# Refining an antibody Fv against a rice HPt domain

The target was the HPt domain of pseudo histidine-containing phosphotransfer protein 1 from rice (Oryza sativa subsp. japonica).

Target sequence: SPNFVEEVVTLFFKDSGRLMSNIEQALEKYPRDFNRWDTYMQQLKGSCSSIGASRMKNECMSFRDSCGQGNVEGCMRSFQKVKREHAVLRQKLESY

Starting Fv, heavy and light chains: VH: EVQLVQSGAEVKKPGSSVKVSCKASGGSFSFAIISWVRQAPGQGLEWMGGIVIFFKKTNYAQKFQGRVTITADESTSTAYMELSSLRSEDTAVYYCARDKGSGQGAFWSWGQGTLVTVSS VL: NFMLTQPHSVSESPGKTVTISCTRSSGNLAKNGVYWYQQRPGSAPTTVIYRNKNRPSGVPDRFSGSIDSSSNSASLTISGLKTEDEADYYCQSYDGSSNLDVFGGGTKLTVL

This is the structural model for those sequences.
């Protein structure tokens, strides 16, 4: 039903917004705790997969790769791209 | 590729302050973590603190808490370390260090060191 | 907070193998990664091992790193010792819970 799709999109933005806030706080508070960062990003990647947000999911994957390499700069760059793709997706879906 | 160039040697009196600069080139400065490490004559390496540039978030070793201030200026790609209330035991070479920009450790690239002598 | 303890000095003959230990006083050494640095007099340190066992480009394969979880320690092993290996060696690790970097006290390697 049309209400089902709207509900799924609404829940995605609520959950992804919370997860992105958690990740940003973790980056600041725990500046080299890659396992903690990766745990949050794994959840965000899963949410992207659930709604088919491919561009955003790809940036989540890049973040996780940088975590595995111990690459702080790569993690921060990828997170900024995740935020950008999230904002782009929000704008596209607000046209209802 | 990442290069760090520090300000020159200084001679200081007890009770004064010193501010050492560390200009970075290569790599992205905005996403760097810059650390400060000192080495007294004949002694080992001692981590003083560091700054995550993007968040301007500092962390200091307990020994230096209250005496050290680490700052950064993104417009000049320069980090600073200021140590106050200097004592003779603060005589040391002060190094800045950062990641290579590809995640191979926070102390990959080192500045050339700045000798600070505290006497008289 | 934790400490990293290294022997003050080690010595060995050219061609032989030396191992420098680095023991962490508390917490799990394996979770935070261990880094090893070589420092010659008058020079800034240079990385010889990063993230426990990885060698930077240009570091000879006779340098190796390992972790022993049971003793909460790391080791830097240098085989086929050469006189140019004579230097001070430091281990270093990071504590994510306190956001602190910790260096070991350093080990002077003498090649006799």
């Amino acid at each position: 039903s049309p209400n089902f799709v709207e509900e799924v999109v609404t829940l995605f933005f609520k959950d992804s917004g919370r997860l992105m806030s958690n990740i940003e706080q973790a980056l600041e508070k725990y500046p080299r705790d890659f396992n903690r960062w990766d745990t949050y990003m794994q959840q965000l990647k899963g949410s992207c997969s659930s709604i088919g947000a491919s561009r955003m999911k790809n940036e989540c994957m890049s973040f996780r790769d940088s975590c595995g390499q111990g690459n702080v700069e790569g993690c921060m760059r990828s997170f900024q791209k995740v935020k950008r793709e999230h904002a782009v997706l929000r704008q596209k879906l607000e046209s209802y | 590729e990442v290069q760090l160039v520090q300000s020159g040697a200084e001679v200081k009196k007890p009770g004064s302050s010193v501010k050492v600069s560390c200009k970075a080139s290569g790599g992205s400065f905005s996403f760097a973590i810059i650390s400060w490490v000192r080495q007294a004559p004949g002694q080992g390496l001692e981590w003083m603190g560091g700054i995550v540039i993007f968040f301007k978030k500092t962390n200091y070793a307990q020994k230096f808490q209250g005496r050290v201030t680490i700052t950064a200026d993104e417009s000049t790609s320069t980090a600073y370390m200021e140590l106050s209330s200097l004592r003779s035991e603060d005589t040391a070479v002060y190094y800045c260090a950062r990641d290579k920009g590809s995640g191979q450790g926070a102390f990959w690239s080192w500045g050339q060191g700045t000798l600070v002598t505290v006497s008289s | 907070n934790f400490m990293l303890t290294q022997p003050h000095s080690v010595s060995e003959s050219p061609g032989k193998t030396v191992t420098i230990s680095c023991t962490r006083s508390s917490g799990n050494l394996a979770k935070n990664g261990v880094y090893w640095y070589q420092q010659r007099p008058g020079s800034a340190p240079t990385t010889v091992i990063y993230r426990n066992k990885n060698r930077p480009s240009g570091v000879p394969d006779r340098f190796s790193g390992s972790i022993d979880s049971s003793s909460n320690s790391a080791s830097l092993t240098i085989s086929g010792l050469k006189t140019e290996d004579e230097a001070d060696y430091y281990c270093q690790s990071y504590d994510g819970s306190s956001n602190l970097d910790v260096f070991g006290g350093g080990t002077k390697l003498t090649v006799l």

The site comprised two largely helical stretches with intervening loops, E24 to R36 and G68 to Q80, where nonpolar L27, P31 and M76 lay among charged residues. Numbering is sequential along each chain, not by an antibody scheme, and residues without a chain label are the target's. Every structure, gain, loss and neutral effect here is a computational estimate, not a measurement.

Each variant was built on and compared with the best design so far, the incumbent.

## Heavy-chain F54I and S102T

Heavy-chain F54, in CDR-H2, rested against M76, while heavy-chain S102, in CDR-H3, grazed N71. Replacing them with isoleucine and threonine made essentially no difference to predicted complex formation, and the starting design stayed.

The isoleucine left M76 and only brushed Q80, and the threonine remained peripheral. New contacts elsewhere, including heavy-chain I33 against P31, may have compensated for the missing ring.

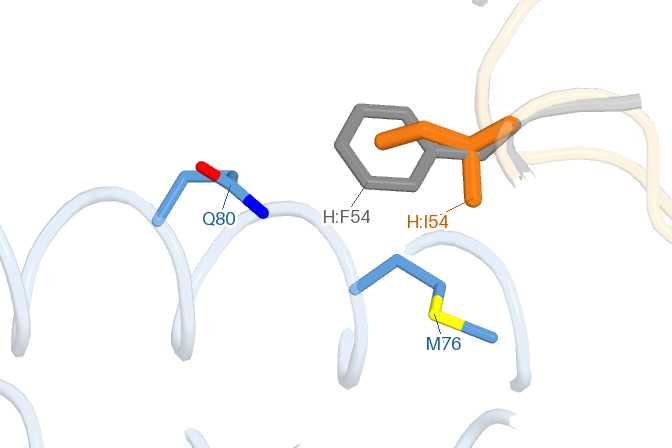
Heavy-chain F54I with target M76 and Q80, showing the old side chain in gray, the new in orange and target residues in blue. In every panel, a dashed line is a polar contact in that particular model; the text follows the consensus of the predictions, so the two can differ.

## Heavy-chain I33L, F55Y and G101P

Heavy-chain I33 (CDR-H1) lay against R32, heavy-chain F55 (CDR-H2) covered L27, E28 and M76, and heavy-chain G101 (CDR-H3) skimmed N71 and E73. Placed in the incumbent, these replacements left modelled binding about where it was.

Leucine and tyrosine kept their predecessors' partners, which probably explains the small effect. The proline met E73 and made a backbone hydrogen bond to N71, without net benefit.

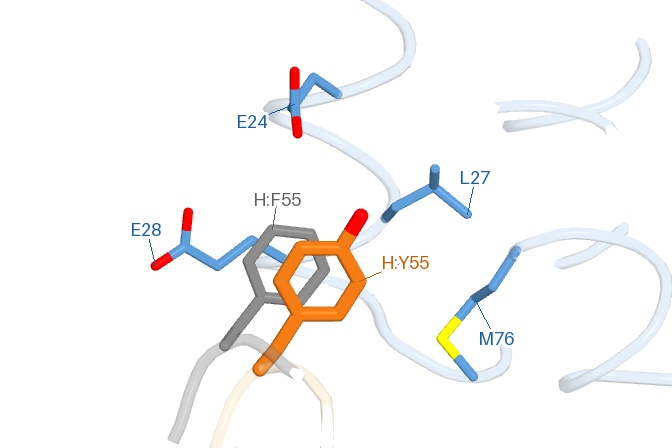
Heavy-chain F55Y with target E24, L27, E28 and M76.

## Heavy-chain G101P

Here only the glycine near N71 and E73 was replaced. The variant's estimated affinity was close to the incumbent's.

Proline touched the same residues just as lightly, although the neighboring heavy-chain S102 gained a backbone hydrogen bond to N71. The loop apparently tolerated a more restricted backbone without profiting from it.

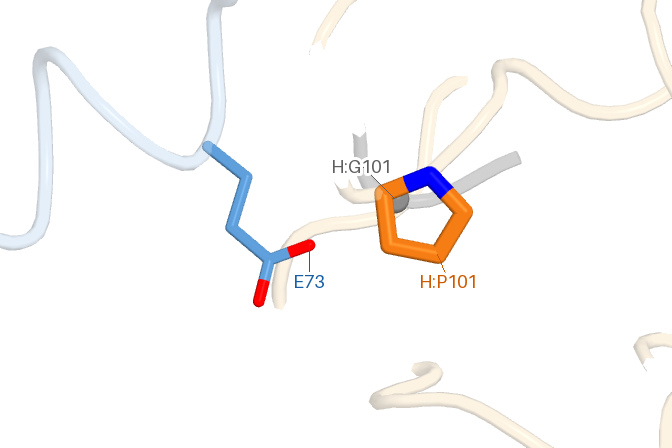
Heavy-chain G101P with target E73.

## Heavy-chain F55K and G101N, light-chain D101Q

This variant changed the heavy-chain F55 ring over L27, E28 and M76, the lightly engaged heavy-chain G101, and light-chain D101 in CDR-L3, which formed a salt bridge with R32. The predicted consequence for complex formation was a large loss.

No reliable pose emerged, so new contacts could not be assigned. Putting a charge on a nonpolar patch and neutralizing an arginine's partner were both plausible causes, but neither was isolated.

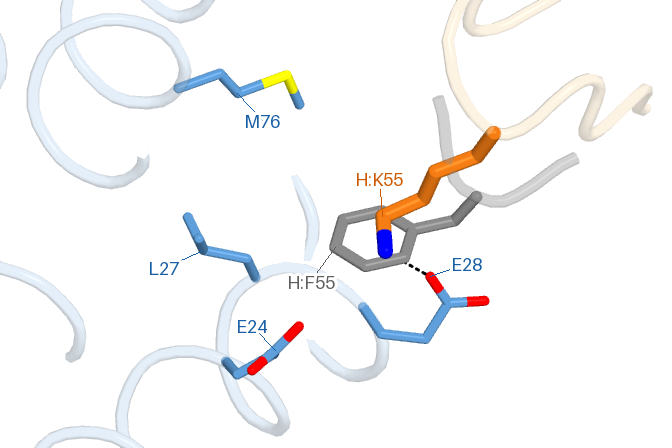
Heavy-chain F55K with target E24, L27, E28 and M76.

## Heavy-chain F55Y

The phenylalanine over L27, E28 and M76 became tyrosine, this time alone. The replacement shifted predicted binding favorably, and the variant became the incumbent.

The ring kept its partners and also reached E24, with which the tyrosine formed a hydrogen bond. Tyrosine likely suited a nonpolar patch with an acidic rim. That bond was absent from the earlier, neutral variant containing this tyrosine, suggesting that the benefit depended on its surroundings.

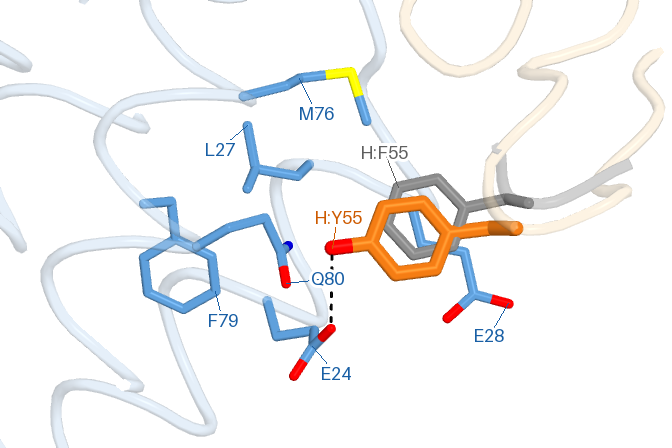
Heavy-chain F55Y with target E24, L27, E28, M76, F79 and Q80.

## Heavy-chain K57R and G101P, light-chain N99K

Heavy-chain K57 (CDR-H2) leaned on E28, and heavy-chain G101 still skimmed N71 and E73. Light-chain N99 (CDR-L3) contacted P31 and hydrogen-bonded to the K29 backbone. With the three replacements, estimated affinity was higher than the incumbent's, and all were carried forward.

The arginine added a salt bridge to E28, the lysine lay along K29 and Y30, and the proline stayed marginal. Heavy-chain S35 also gained a hydrogen bond to R32. Arginine's broad charged group pairs well with glutamate and may have helped, but credit belonged to the set.

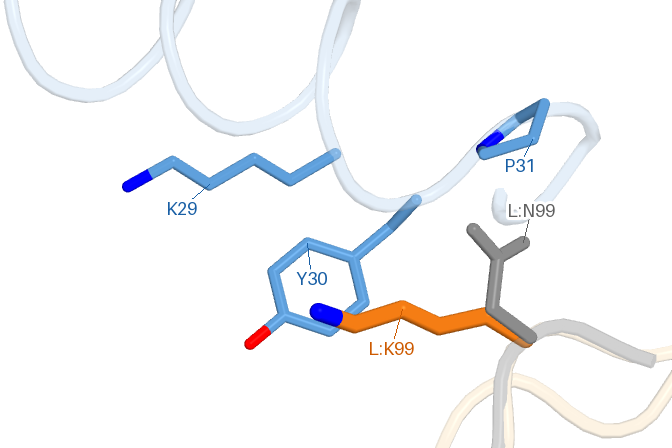
Light-chain N99K with target K29, Y30 and P31.

## Light-chain G96F

Light-chain G96, in CDR-L3, made only glancing contact with Y30, D33 and R36. Phenylalanine there meant a loss in computed complex formation.

The ring settled against R32 and D33, while heavy-chain S35 lost its bond to R32 and heavy-chain V52 left P31. The added bulk may have disturbed the neighboring fit, or the loop may have needed glycine's flexibility.

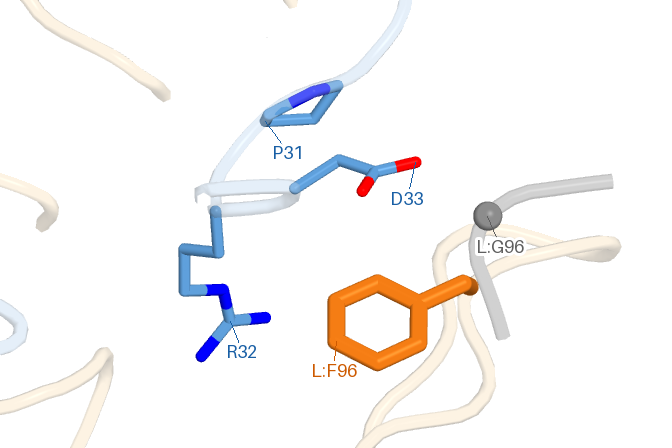
Light-chain G96F with target P31, R32 and D33.

## Heavy-chain S28N

Heavy-chain S28, in CDR-H1, sat just within reach of E73 and R77. Introducing asparagine left predicted binding about where it was.

The new side chain was equally detached, so exchanging small polar groups at this edge probably mattered little.

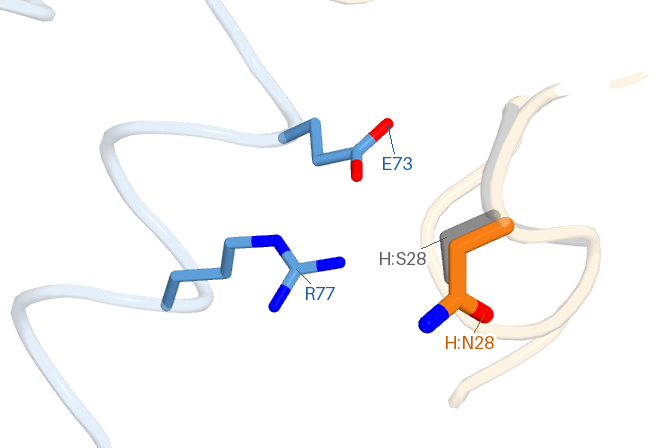
Heavy-chain S28N with target E73 and R77.

## Light-chain K31T

Light-chain K31, in CDR-L1, hydrogen-bonded to N35 through its backbone. The threonine variant's affinity was estimated to be near the incumbent's.

The bond survived, presumably because a backbone interaction can be made with many different side chains attached.

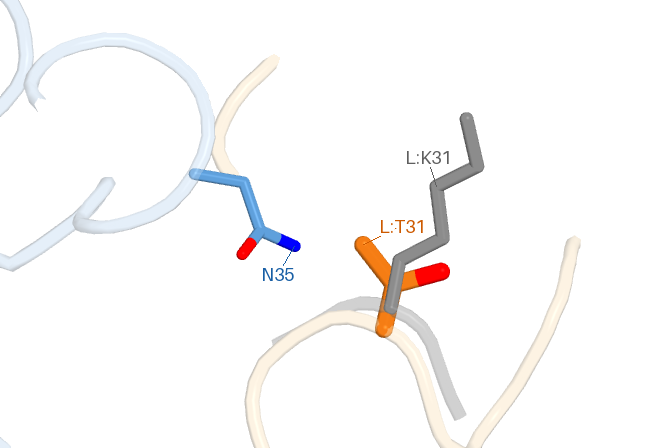
Light-chain K31T with target N35.

## Heavy-chain Y55D and D99Y

Heavy-chain Y55 bonded to E24 and covered L27, E28 and M76, while heavy-chain D99 (CDR-H3) lightly touched R32, V72 and E73. Replacing both brought a large predicted loss in complex formation.

The resulting pose was too uncertain to interpret. Aspartate removed the ring and would have faced acidic E24 and E28, a likely penalty, though the new CDR-H3 tyrosine could also have contributed.

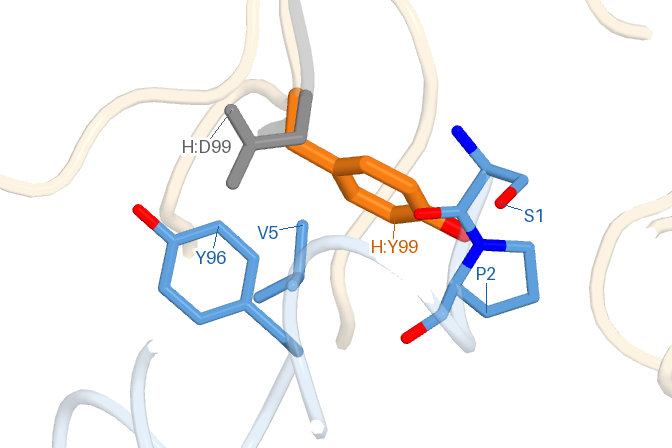
Heavy-chain D99Y, with the incumbent laid onto the variant's pose and target S1, P2, V5 and Y96 drawn.

## Heavy-chain S28D

The serine at the fringe of E73 and R77 became aspartate. In the incumbent, this left modelled binding essentially unchanged.

Aspartate formed a salt bridge with R77 but also approached the negative charge of E73. Attraction and repulsion plausibly cancelled, a reason to check every neighbor of a new charge.

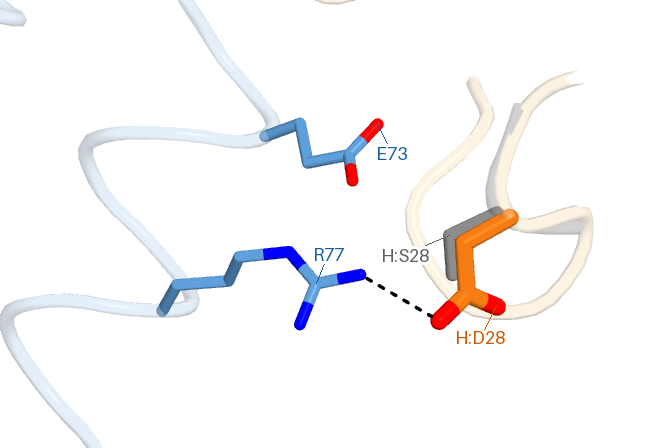
Heavy-chain S28D with target E73 and R77.

## Light-chain K99Y

Light-chain K99 lay along K29 and Y30. With tyrosine in its place, estimated affinity stayed close to the incumbent's.

The pose shifted and the ring met P31. Heavy-chain R57 traded its E28 salt bridge for a bond to that residue's backbone, while heavy-chain V52 and F54 reached M76. These changes apparently balanced, suggesting that neither the lysine nor that bridge was indispensable.

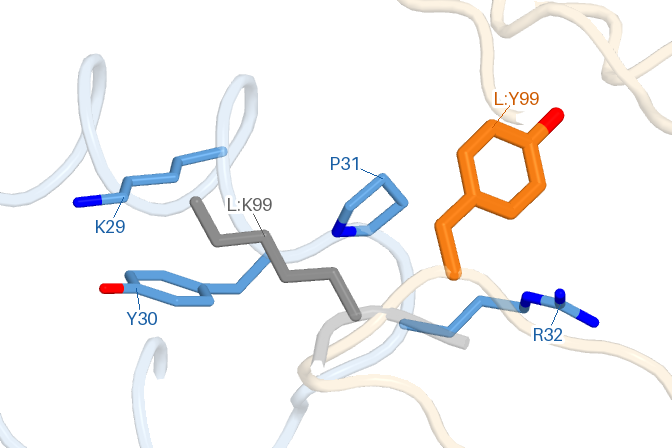
Light-chain K99Y with target K29, Y30, P31 and R32.

## Heavy-chain P101N, light-chain G96Y

Heavy-chain P101 brushed N71 and E73, and light-chain G96 brushed Y30, D33 and R36. The pair's computed effect on complex formation was a loss.

The asparagine met E73 and made a backbone hydrogen bond to N71. The tyrosine pressed against R32 and D33 and bonded to the R32 backbone. As with phenylalanine there, however, heavy-chain S35 lost R32 and heavy-chain V52 lost P31. That recurrence pointed toward the aromatic ring, without clearing the asparagine.

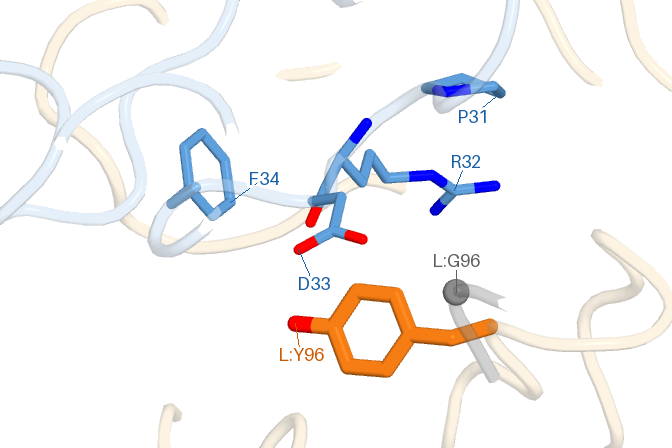
Light-chain G96Y with target P31, R32, D33 and F34.

## Heavy-chain D99W and Q104L

Both CDR-H3 residues were loosely engaged, heavy-chain D99 with R32, V72 and E73, and heavy-chain Q104 with Q69 and G70. Together the replacements left predicted binding about where it was.

Tryptophan nestled against R32 and V72 and bonded to the G70 backbone, while leucine only grazed Q69. Contacts lost elsewhere, to R32, Q80 and E28, may have offset this. A large ring could evidently fit here, which cast further suspicion on heavy-chain Y55D in the earlier pair.

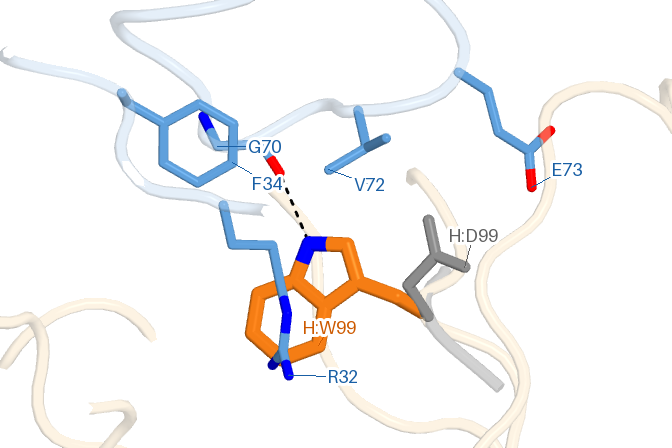
Heavy-chain D99W with target R32, F34, G70, V72 and E73.

## Light-chain R51Y

Light-chain R51, in CDR-L2, rested on Q69 and hydrogen-bonded to the backbones of G68 and Q69. The tyrosine variant's estimated affinity was lower than the incumbent's.

Tyrosine gave up those interactions and merely brushed N35. Heavy-chain Q104 took over the backbone bonds, apparently without making up the difference. Arginine's reach and positive charge probably suited the carbonyls at this helix end better.

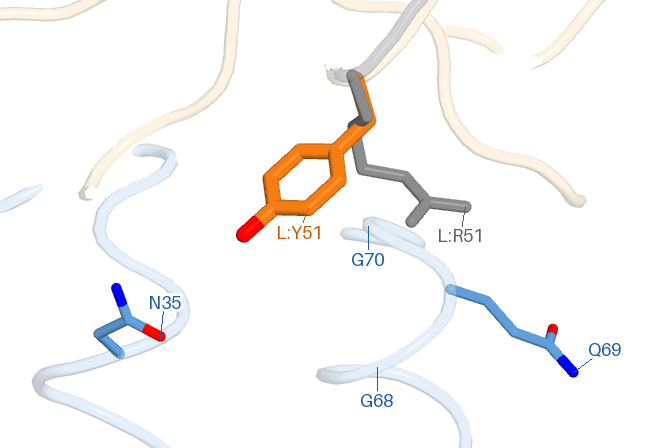
Light-chain R51Y with target N35, G68, Q69 and G70.

## Heavy-chain V52Y, light-chain N32Q

Heavy-chain V52 (CDR-H2) sat against P31, and light-chain N32 (CDR-L1) just reached D33. For predicted complex formation, the two replacements amounted to a loss.

The tyrosine contacted P31, V72 and M76 and bonded to the L27 backbone, but heavy-chain Y55 lost its bond to E24. The glutamine found no lasting partner. Crowding in CDR-H2 was one possible cause, although either replacement could have been responsible.

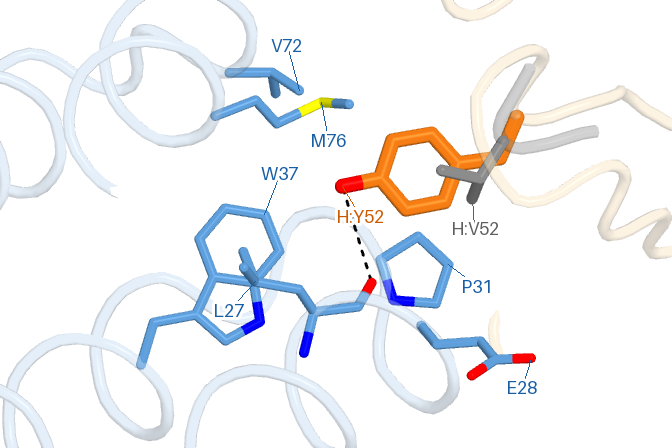
Heavy-chain V52Y with target L27, E28, P31, W37, V72 and M76.

## Heavy-chain F31Y and G103S

Heavy-chain F31 (CDR-H1) lay across E73, M76 and R77, while heavy-chain G103 (CDR-H3) skimmed Q69, G70 and N71. Placed in the incumbent, the replacements shifted modelled binding favorably, and both were kept.

Tyrosine preserved the ring's contacts and extended to Q80, whereas serine only grazed Q69. Heavy-chain S28 gained a backbone hydrogen bond to E73 and heavy-chain F54 regained M76, though some contacts with R32 and K29 disappeared. A closer fit along this helix may explain the gain, but neither replacement was tested alone.

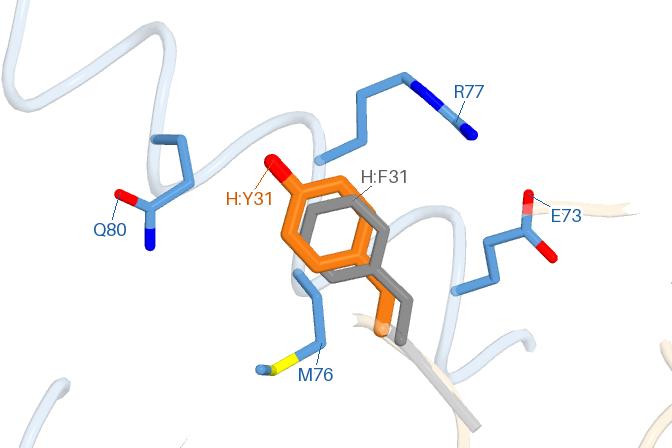
Heavy-chain F31Y with target E73, M76, R77 and Q80.

## The resulting design

That variant was the best overall, with predicted binding far better than the starting design's and a confidently modelled interface. It carried heavy-chain F31Y, F55Y, K57R, G101P and G103S, plus light-chain N99K.

Final sequence: VH: EVQLVQSGAEVKKPGSSVKVSCKASGGSFSYAIISWVRQAPGQGLEWMGGIVIFYKRTNYAQKFQGRVTITADESTSTAYMELSSLRSEDTAVYYCARDKPSSQGAFWSWGQGTLVTVSS VL: NFMLTQPHSVSESPGKTVTISCTRSSGNLAKNGVYWYQQRPGSAPTTVIYRNKNRPSGVPDRFSGSIDSSSNSASLTISGLKTEDEADYYCQSYDGSSKLDVFGGGTKLTVL

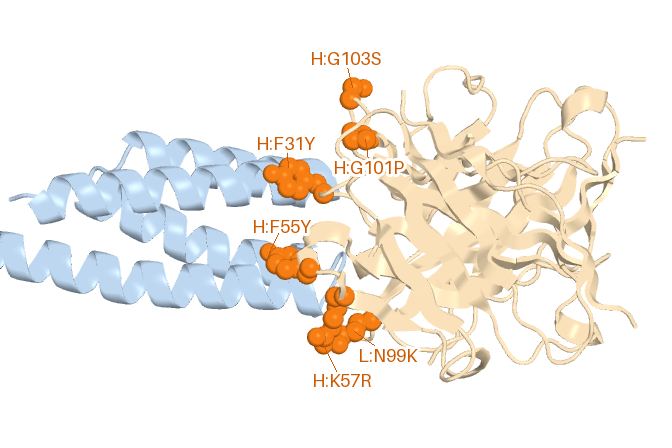
The whole final complex, with the target pale blue, the binder pale orange and side chains that differ from the start as orange spheres.

## What this target wants from a binder

The predictions favored aromatic rings around M76, supplied by heavy-chain Y31, F54 and Y55. The clearest preference was for tyrosine at heavy-chain 55, covering L27 and M76 while bonding to E24. Beside these, compact heavy-chain I33 and V52 met P31.

The favored design also complemented the target's charges: heavy-chain R57 paired with E28, heavy-chain R98 with E73, and both heavy-chain D99 and light-chain D101 with R32, which heavy-chain W108 and light-chain Y94 flanked. Light-chain 51 did better with arginine than tyrosine facing the G68 and Q69 backbones. Heavy-chain 28 and light-chain 31 tolerated the polar alternatives tried.

The predictions argued against aromatic bulk at light-chain 96. With less certainty, because the replacements came in groups, they also disfavored a charge at heavy-chain 55, a large ring at heavy-chain 52 and removal of the acid at light-chain 101. Larger side chains often added contacts with no predicted benefit, and the models tended to favor modest extensions that kept a residue's packing while reaching a nearby polar partner.